# Designing a minibinder against an ATP-cone protein

Charged and polar groups give up water when a protein covers them, so they need compensating partners, while hydrocarbon side chains need a close fit. This site poses both problems, with glutamates and serines lying beside leucine, isoleucine and proline. It spans helices and a short loop of an ATP-cone domain-containing protein from Candidatus Staskawiczbacteria.

Target sequence (possibly one domain of the protein): MANFVVKKDGTKSTFDIEKMKAGIKAAATEAELSDGEADNIAEEVSNLVTTSIEDQEEVTSSDIREKILSELDISYPIVAESWRSHEESKG

Starting 93-residue minibinder: MTARELFRELVRVLRDQPEEPIRAFVLFARYLRAARREGVSSEDAVRAAAEVIRRIPRARRAAIRMADRFSREPRLSERIRRLMALLKRELER

In silico complex, binder last:
Amino acid sequence: MANFVVKKDGTKSTFDIEKMKAGIKAAATEAELSDGEADNIAEEVSNLVTTSIEDQEEVTSSDIREKILSELDISYPIVAESWRSHEESKG
Amino acid sequence: MTARELFRELVRVLRDQPEEPIRAFVLFARYLRAARREGVSSEDAVRAAAEVIRRIPRARRAAIRMADRFSREPRLSERIRRLMALLKRELER
């Protein structure tokens, strides 16, 4: 089911699970998890988030971020910290 | 961020937030990555970090706990587990 993501500037894009998986994998890789673990985490978390929004026509990018971090905080806190650390470096 | 900037933040966290080993570890991993970009091997970066941290008692204790914990974490790569073990040995000298 296709969902729209509303960004902070008001623009919309189609929800892209592969982009989300890539972001989660990058955070896991930067936290020095093995490649197999990084792939497994990206798959698991992206599927959970996708299921959580599948009945919503539109979601905000902030809501997607919160859902990702909620899942990571529960099961993979190293990856959650890596994600937050990367956001802090961006300013 | 440069390796030097990341190292300063790492030391601050180890000294002031010793109950945050995951945060310290993530900063350490970033420090190693930045050091590699700057031409310093990971082993040399670990030894350089240990030399400074060893002289700061609160940071030393927190770093030893962090290194011990993450040297045993099976989800992490073998390479980083070995580097954490090296860090612990260097800090205990």

Every structure here, and every gain, loss or tie, is computed rather than measured.

Initially, the binder's helix 2 lies against target Pro77, Ile78, Glu81, Ser82 and Ser85, and binder Phe70 also meets Ile78. The binder loop at positions 75–77 runs along target Glu32, Leu33 and Ser34. All substitutions are in the binder, and each round starts from the best design so far.

## Round 1: p.Arg30Leu, p.Phe70Met, p.Ser77Leu

Problem: Say we engineer these substitutions into the binder. Gain, loss, or no real change in binding?

Solution: A predicted loss. Leu30, in helix 2, cannot make arginine's hydrogen bond to target Ser85, and Met70, in helix 4, only grazes target Ile78. Leu77 keeps the backbone bond to target Glu32 and adds packing, but binder Arg75 loses its backbone bond to target Ser34. The starting design stays.

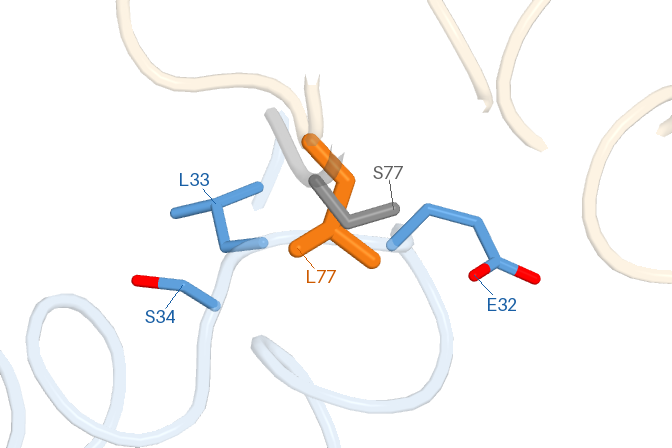
The p.Ser77Leu substitution beside target Glu32, Leu33 and Ser34, with the old side chain gray, the new one orange and the target's residues blue. In every panel, a dashed line is a polar contact in that particular model; the text goes by what most predictions agree on, which may be fewer bonds.

## Round 2: p.Ile56Val, p.Arg75Gln, p.Ser77Thr

Problem: Do these substitutions undermine what the starting design does well?

Solution: No, they are predicted to build on it, and all are carried forward. Gln75 hydrogen-bonds to target Glu37, replacing arginine's packing and its backbone bond to target Ser34. Thr77 preserves the backbone bond to target Glu32, while loop position 56 has no steady contact before or after. Binder Met1 and Arg30 gain packing on target Ser89 and Ser85, respectively. No single substitution can be credited.

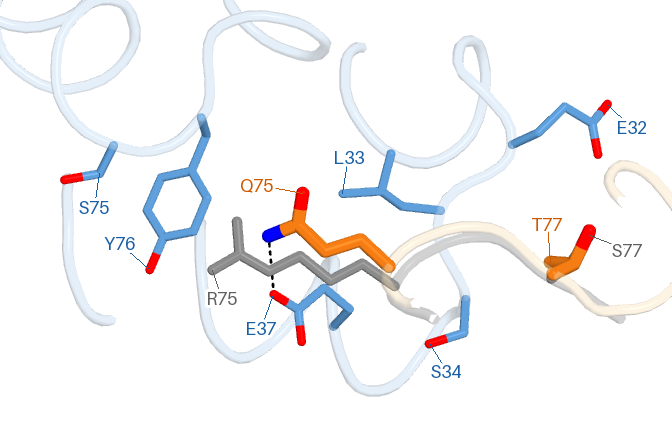
The p.Arg75Gln and p.Ser77Thr substitutions near target Glu32, Ser34 and Glu37.

## Round 3: p.Arg30Leu, p.Gln75Ile

Problem: If this variant were built, would it beat the best design so far?

Solution: Probably not; they are predicted to be about even. Leu30 again forfeits the hydrogen bond to target Ser85. Ile75 trades the bond to target Glu37 for packing against target Leu33, Glu37 and Tyr76, which may compensate. Neither substitution is kept.

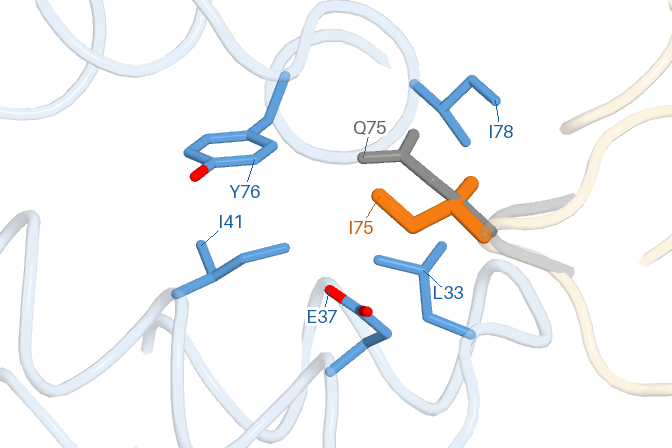
The p.Gln75Ile substitution near target Leu33, Glu37 and Tyr76.

## Round 4: p.Phe70Val, p.Leu76Trp

Problem: How would you characterise the impact on the bound state?

Solution: It is predicted to be severely destabilised, with no reliable placement of the binder. Valine may be too short to reach target Ile78 as Phe70 does, and tryptophan may be too bulky for Leu76's place against target Glu32 and Leu33. Both are discarded.

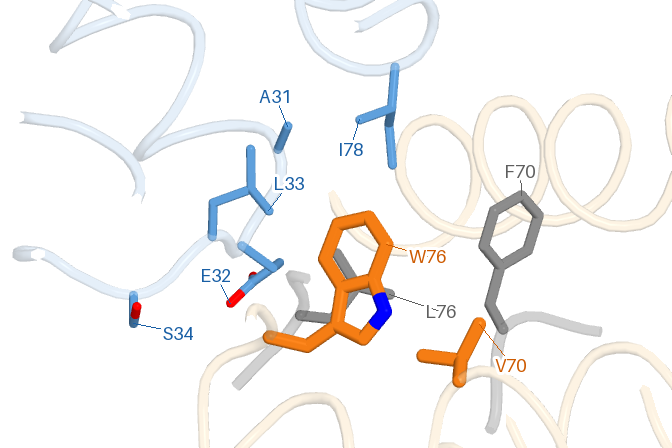
The p.Leu76Trp and p.Phe70Val substitutions with target Glu32, Leu33 and Ile78.

## Round 5: p.Leu27Met, p.Phe70Lys, p.Gln75Asn

Problem: Suppose these substitutions are introduced. What happens to binding?

Solution: It is expected to weaken, so they are dropped. Lys70 hardly reaches target Ile78, and a charged chain is plausibly a poor replacement for a ring on that hydrophobic surface. Met27, in helix 2, loses a marginal contact with target Ser85. Asn75 exchanges the hydrogen bond to target Glu37 for packing there and a backbone bond to target Ser34.

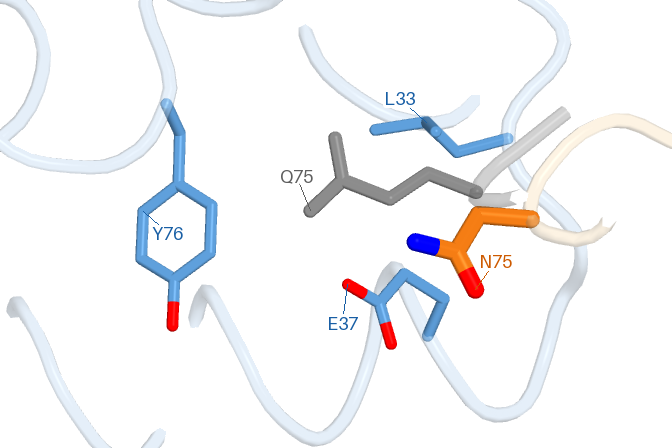
The p.Gln75Asn substitution near target Leu33, Glu37 and Tyr76.

## Round 6: p.Ile22Thr, p.Arg30Lys

Problem: True or false: this variant outperforms the best design so far.

Solution: False, it is predicted to underperform and is set aside. In helix 2, Thr22 retains contact with target Ile78 and Glu81 but loses target Pro77, suggesting that the smaller, more polar residue covers this patch less well. Lys30 still hydrogen-bonds to target Ser85 but no longer packs against it.

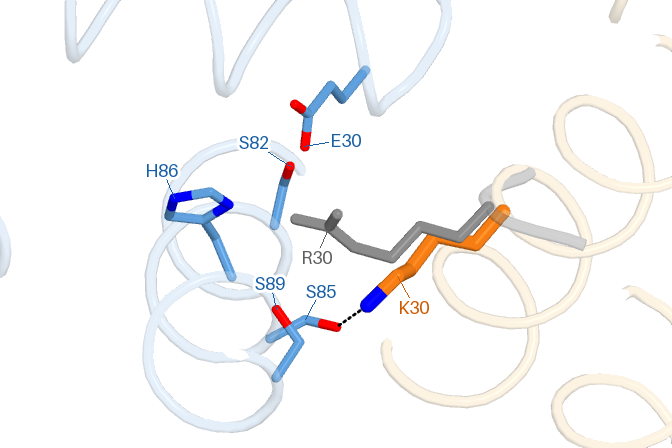
The p.Arg30Lys substitution near target Glu30, Ser82 and Ser85.

## Round 7: p.Phe25Tyr, p.Val52Glu

Problem: Say we make this pair of substitutions. Gain, loss, or no real change?

Solution: A predicted gain, and both are carried forward. Tyr25, in helix 2, keeps the ring against target Ile78 and adds packing on target Ala31 and a hydrogen bond to its backbone. The new hydroxyl is an attractive explanation, since it supplies a polar bond without sacrificing hydrophobic contact. Position 52, in helix 3, has no steady target contact either way, although an indirect contribution remains possible.

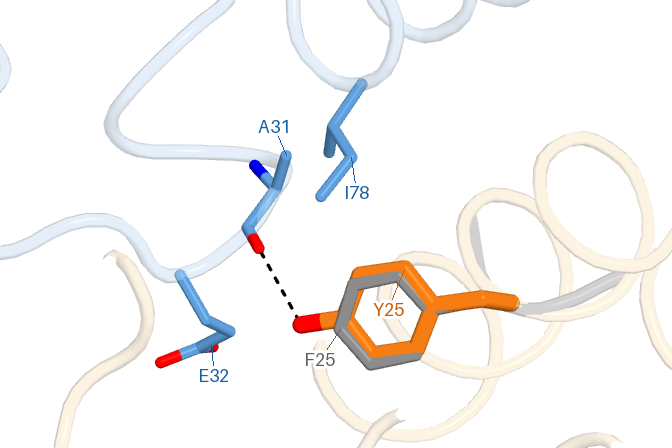
The p.Phe25Tyr substitution with target Ala31, Glu32 and Ile78.

## Round 8: p.Met1Val, p.Phe70Ile, p.Leu76Tyr

Problem: Do these substitutions undermine the best design so far?

Solution: Yes, the prediction is that they do, and none is kept. Val1 loses target Ser89 and Ile70 loses target Ile78, so hydrophobicity alone seems insufficient at position 70. Tyr76 still packs against target Leu33. Among other shifts, binder Arg33 loses its salt bridge to target Glu32.

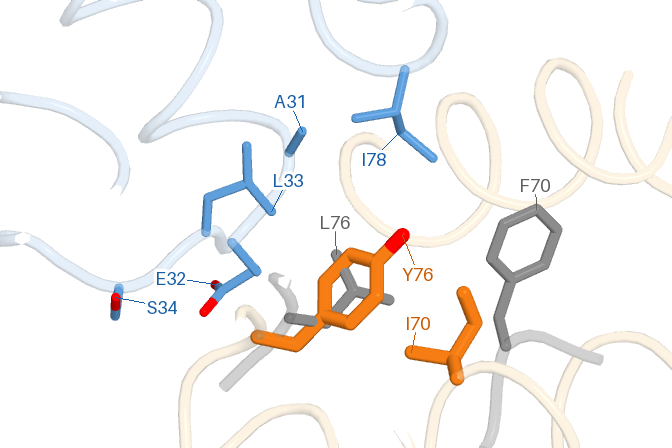
The p.Leu76Tyr and p.Phe70Ile substitutions with target Glu32, Leu33 and Ile78.

## Round 9: p.Met1Leu, p.Val26Trp

Problem: Would this variant, if built, beat the best design so far?

Solution: Probably not; it is predicted to fall far short and is rejected. No dependable complex emerges. Val26 sits against target Glu81 and Ser82, where two helices meet and an indole ring may not fit. The effect of replacing Met1, which touches target Ser89, cannot be separated out.

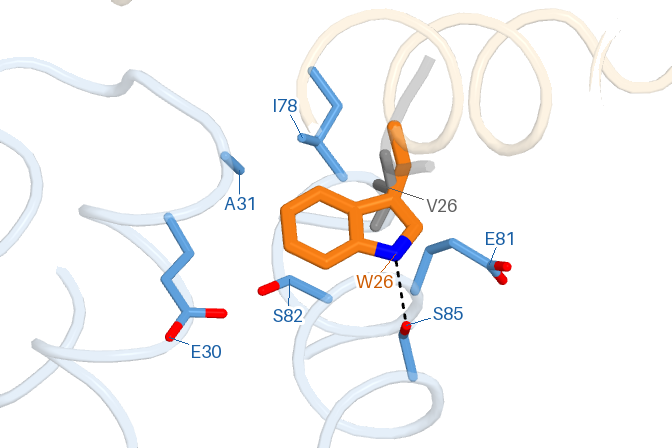
The p.Val26Trp substitution near target Ile78, Glu81 and Ser82.

## Round 10: p.Gln75Trp, p.Thr77Arg

Problem: How would you characterise the effect of this pair on the bound state?

Solution: Its predicted stability is essentially unaltered, so Gln75 and Thr77 stay. Trp75 trades packing on target Leu33 for target Glu37 and Tyr76, and makes a backbone bond to target Ser34. Arg77 keeps the backbone bond to target Glu32 and adds salt bridges to Glu32 and Asp35, while binder Arg23 loses one to target Glu88. Exposed ion pairs compete with water, which may explain why the additions bring no net benefit.

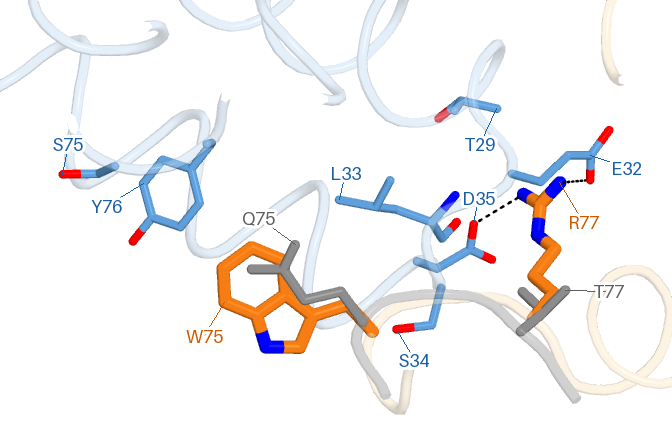
The p.Gln75Trp and p.Thr77Arg substitutions near target Glu32, Ser34, Asp35 and Tyr76.

## Round 11: p.Ile22Phe, p.Tyr25Glu, p.Val26Ser

Problem: Suppose all three are introduced. What happens to binding?

Solution: It is predicted to weaken drastically, leaving no trustworthy bound arrangement. The original residues together cover target Pro77, Ile78, Glu81 and Ser82. Glu25 and Ser26 remove hydrophobic surface, and Phe22 may crowd what remains. The set is discarded, with the individual effects unresolved.

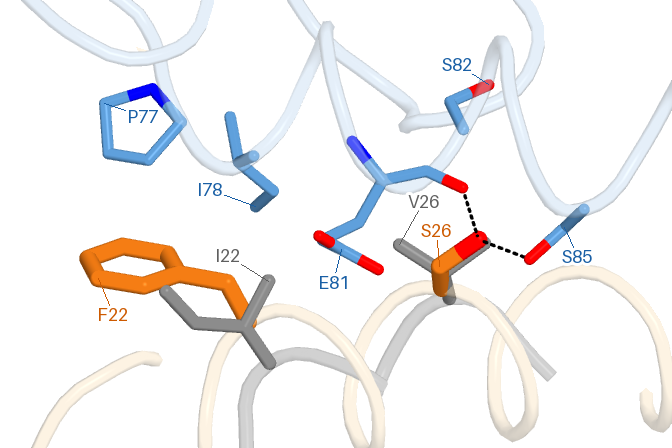
The p.Ile22Phe and p.Val26Ser substitutions with target Pro77, Ile78, Glu81 and Ser82.

## Round 12: p.Ala29Val, p.Arg36Glu

Problem: True or false: this variant outperforms the best design so far.

Solution: True, according to the prediction, and both helix 2 substitutions are carried forward. Val29 packs against target Glu32, which alanine only brushes. Glu36 gives up arginine's salt bridge to that glutamate and has no steady target contact. Meanwhile, binder Thr77 gains packing and another hydrogen bond with Glu32, though it stops packing on target Ser34. A closer fit around Glu32 may outweigh the lost ion pair.

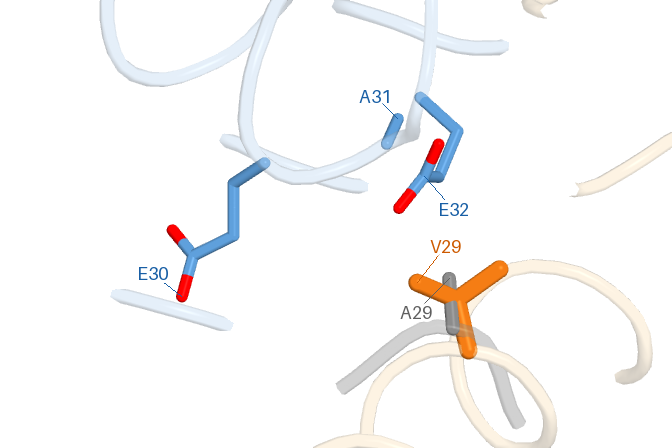
The p.Ala29Val substitution beside target Glu30, Ala31 and Glu32.

## Round 13: p.Tyr25Arg, p.Arg33Lys

Problem: Say we engineer in these substitutions. Gain, loss, or no real change?

Solution: A large predicted loss, with no convincing complex, so neither is kept. Arg33, in helix 2, hydrogen-bonds to the backbone of target Thr29 and Glu30 and forms a salt bridge with target Glu32. Lysine retains the charge but lacks the broad guanidinium group that probably supports this network. Arg25 also replaces the ring beside target Ile78 with a charged chain.

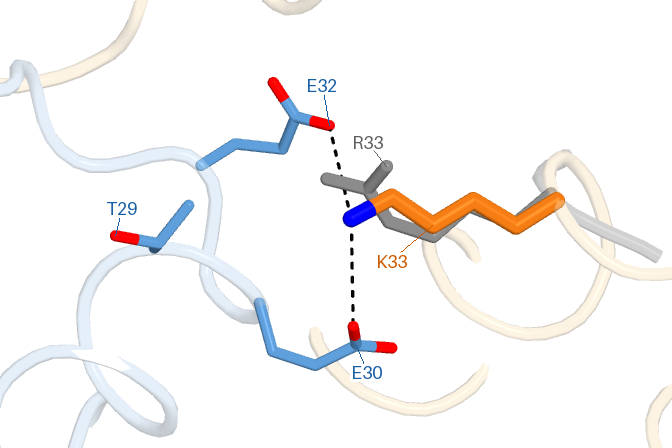
The p.Arg33Lys substitution with target Thr29, Glu30 and Glu32.

## Round 14: p.Tyr25Ile, p.Leu76Asp

Problem: Does this pair undermine what the best design so far does well?

Solution: Yes, severely in the prediction, and it is dropped. The binder has no reliable position on the target. Ile25 lacks the hydroxyl for bonding to target Ala31. Asp76 would put a carboxylate against hydrophobic target Leu33 and near acidic Glu32, probably an unfavorable setting on both counts.

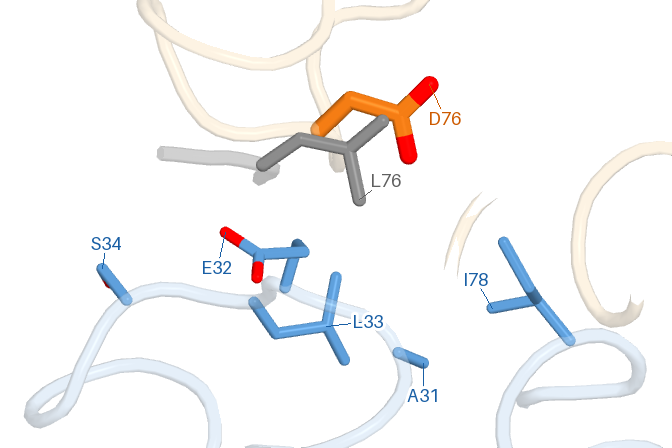
The p.Leu76Asp substitution near target Glu32, Leu33 and Ile78.

## Round 15: p.Leu76Tyr, p.Ile80Leu

Problem: Assuming this variant is built, does it beat the best design so far?

Solution: Probably not; it is expected to fall far short and is discarded. Yet Tyr76 still packs against target Leu33, and Leu80, in helix 5, still packs against target Glu32. Binder Gln75 even gains a backbone hydrogen bond to target Ser34. The contacts do not explain this loss.

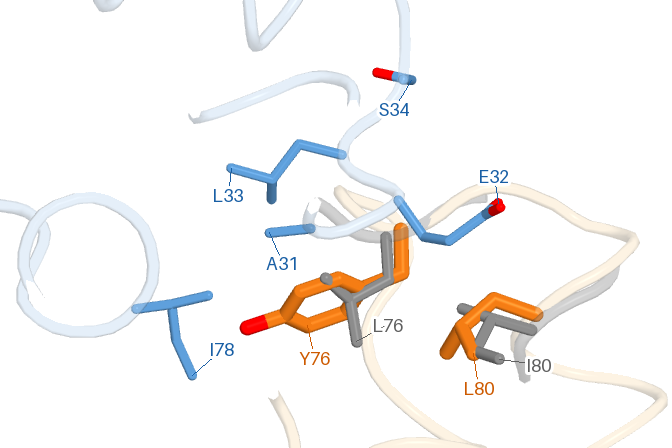
The p.Leu76Tyr and p.Ile80Leu substitutions with target Glu32, Leu33 and Ile78.

## Round 16: p.Tyr25Ile, p.Gln75Leu

Problem: How would you describe the impact on the bound state?

Solution: It is destabilised in the model, and neither substitution is kept. Ile25 loses both target Ala31 and Ile78. Leu75 packs against target Leu33 and Glu37 but lacks the backbone bond to target Ser34, and binder Arg33 loses its backbone-directed hydrogen bonds. Since hydrophobic residues at 75 appear in the ties of rounds 3 and 10, losing Tyr25 is the likelier cause.

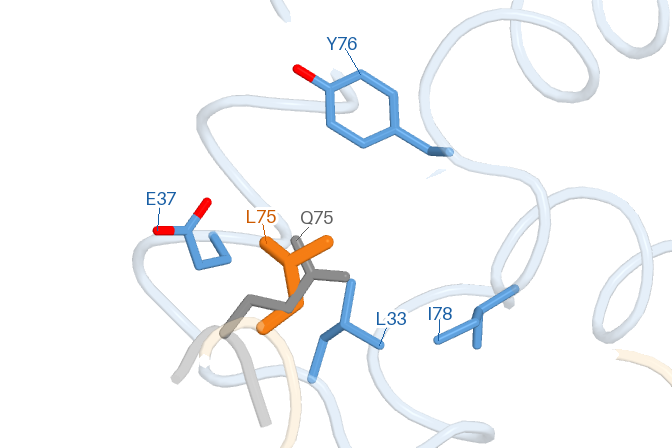
The p.Gln75Leu substitution near target Leu33, Glu37 and Tyr76.

## Round 17: p.Phe70Tyr, p.Ile80Leu

Problem: Suppose these substitutions are introduced. What happens to binding?

Solution: It is predicted to weaken greatly, so both are rejected. Tyr70 retains contact with target Ile78, and Leu80 with target Glu32, leaving no obvious explanation. The p.Ile80Leu substitution is shared with round 15, hinting that isoleucine's branching matters, but it is never tested alone.

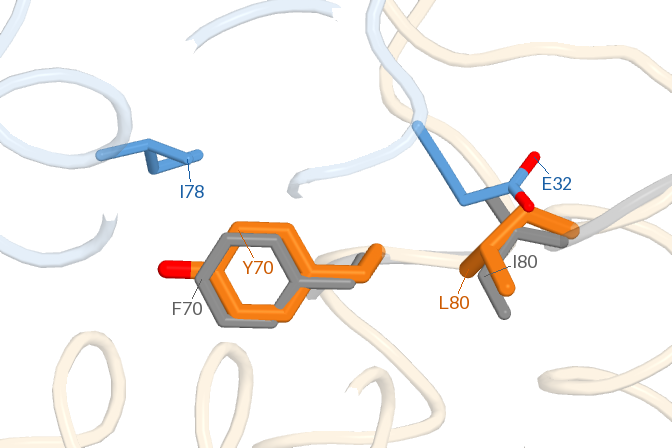
The p.Phe70Tyr and p.Ile80Leu substitutions with target Glu32 and Ile78.

## What this target wants from a binder

The best design overall comes from round 12 and combines p.Phe25Tyr, p.Ala29Val, p.Arg36Glu, p.Val52Glu, p.Ile56Val, p.Arg75Gln and p.Ser77Thr. Its interface is modelled with confidence, and its predicted binding is far better than the starting design's.

Final sequence: MTARELFRELVRVLRDQPEEPIRAYVLFVRYLRAAEREGVSSEDAVRAAAEEIRRVPRARRAAIRMADRFSREPQLTERIRRLMALLKRELER

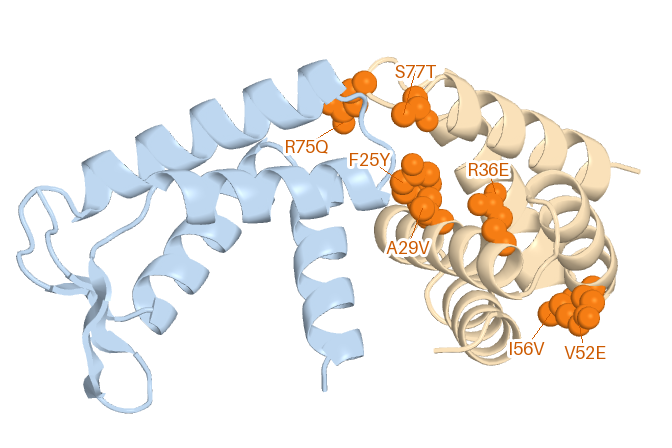
The final complex, with the target pale blue, the binder pale orange and side chains that differ from the start as orange spheres.

Because substitutions always come in groups, preferences at individual positions are inferences. On the target surface around Pro77, Ile78 and Glu81, the predictions favor fitted hydrophobic residues: binder Ile22, a compact Val26 and the ring of Phe70. Binder Tyr25 suits the boundary, touching target Ile78 while hydrogen-bonding to the backbone of target Ala31.

Around target Glu32, they favor packing from binder Val29 and Ile80, hydrogen bonds from Thr77, and salt bridges from Arg33 and Arg79, although Arg79 is never varied. Binder Leu76 supplies a medium-sized hydrophobic partner for target Leu33. Position 75 appears more tolerant, and Arg30's bond to target Ser85 may be dispensable when other contacts compensate.

The predictions argue against bulk at binder position 26, large rings or negative charge at 76, loss of the aromatic ring at 25 or 70, and extra salt bridges added for their own sake. Even conservative replacements, such as lysine at 33 or leucine at 80, appear only in designs predicted to bind far less well.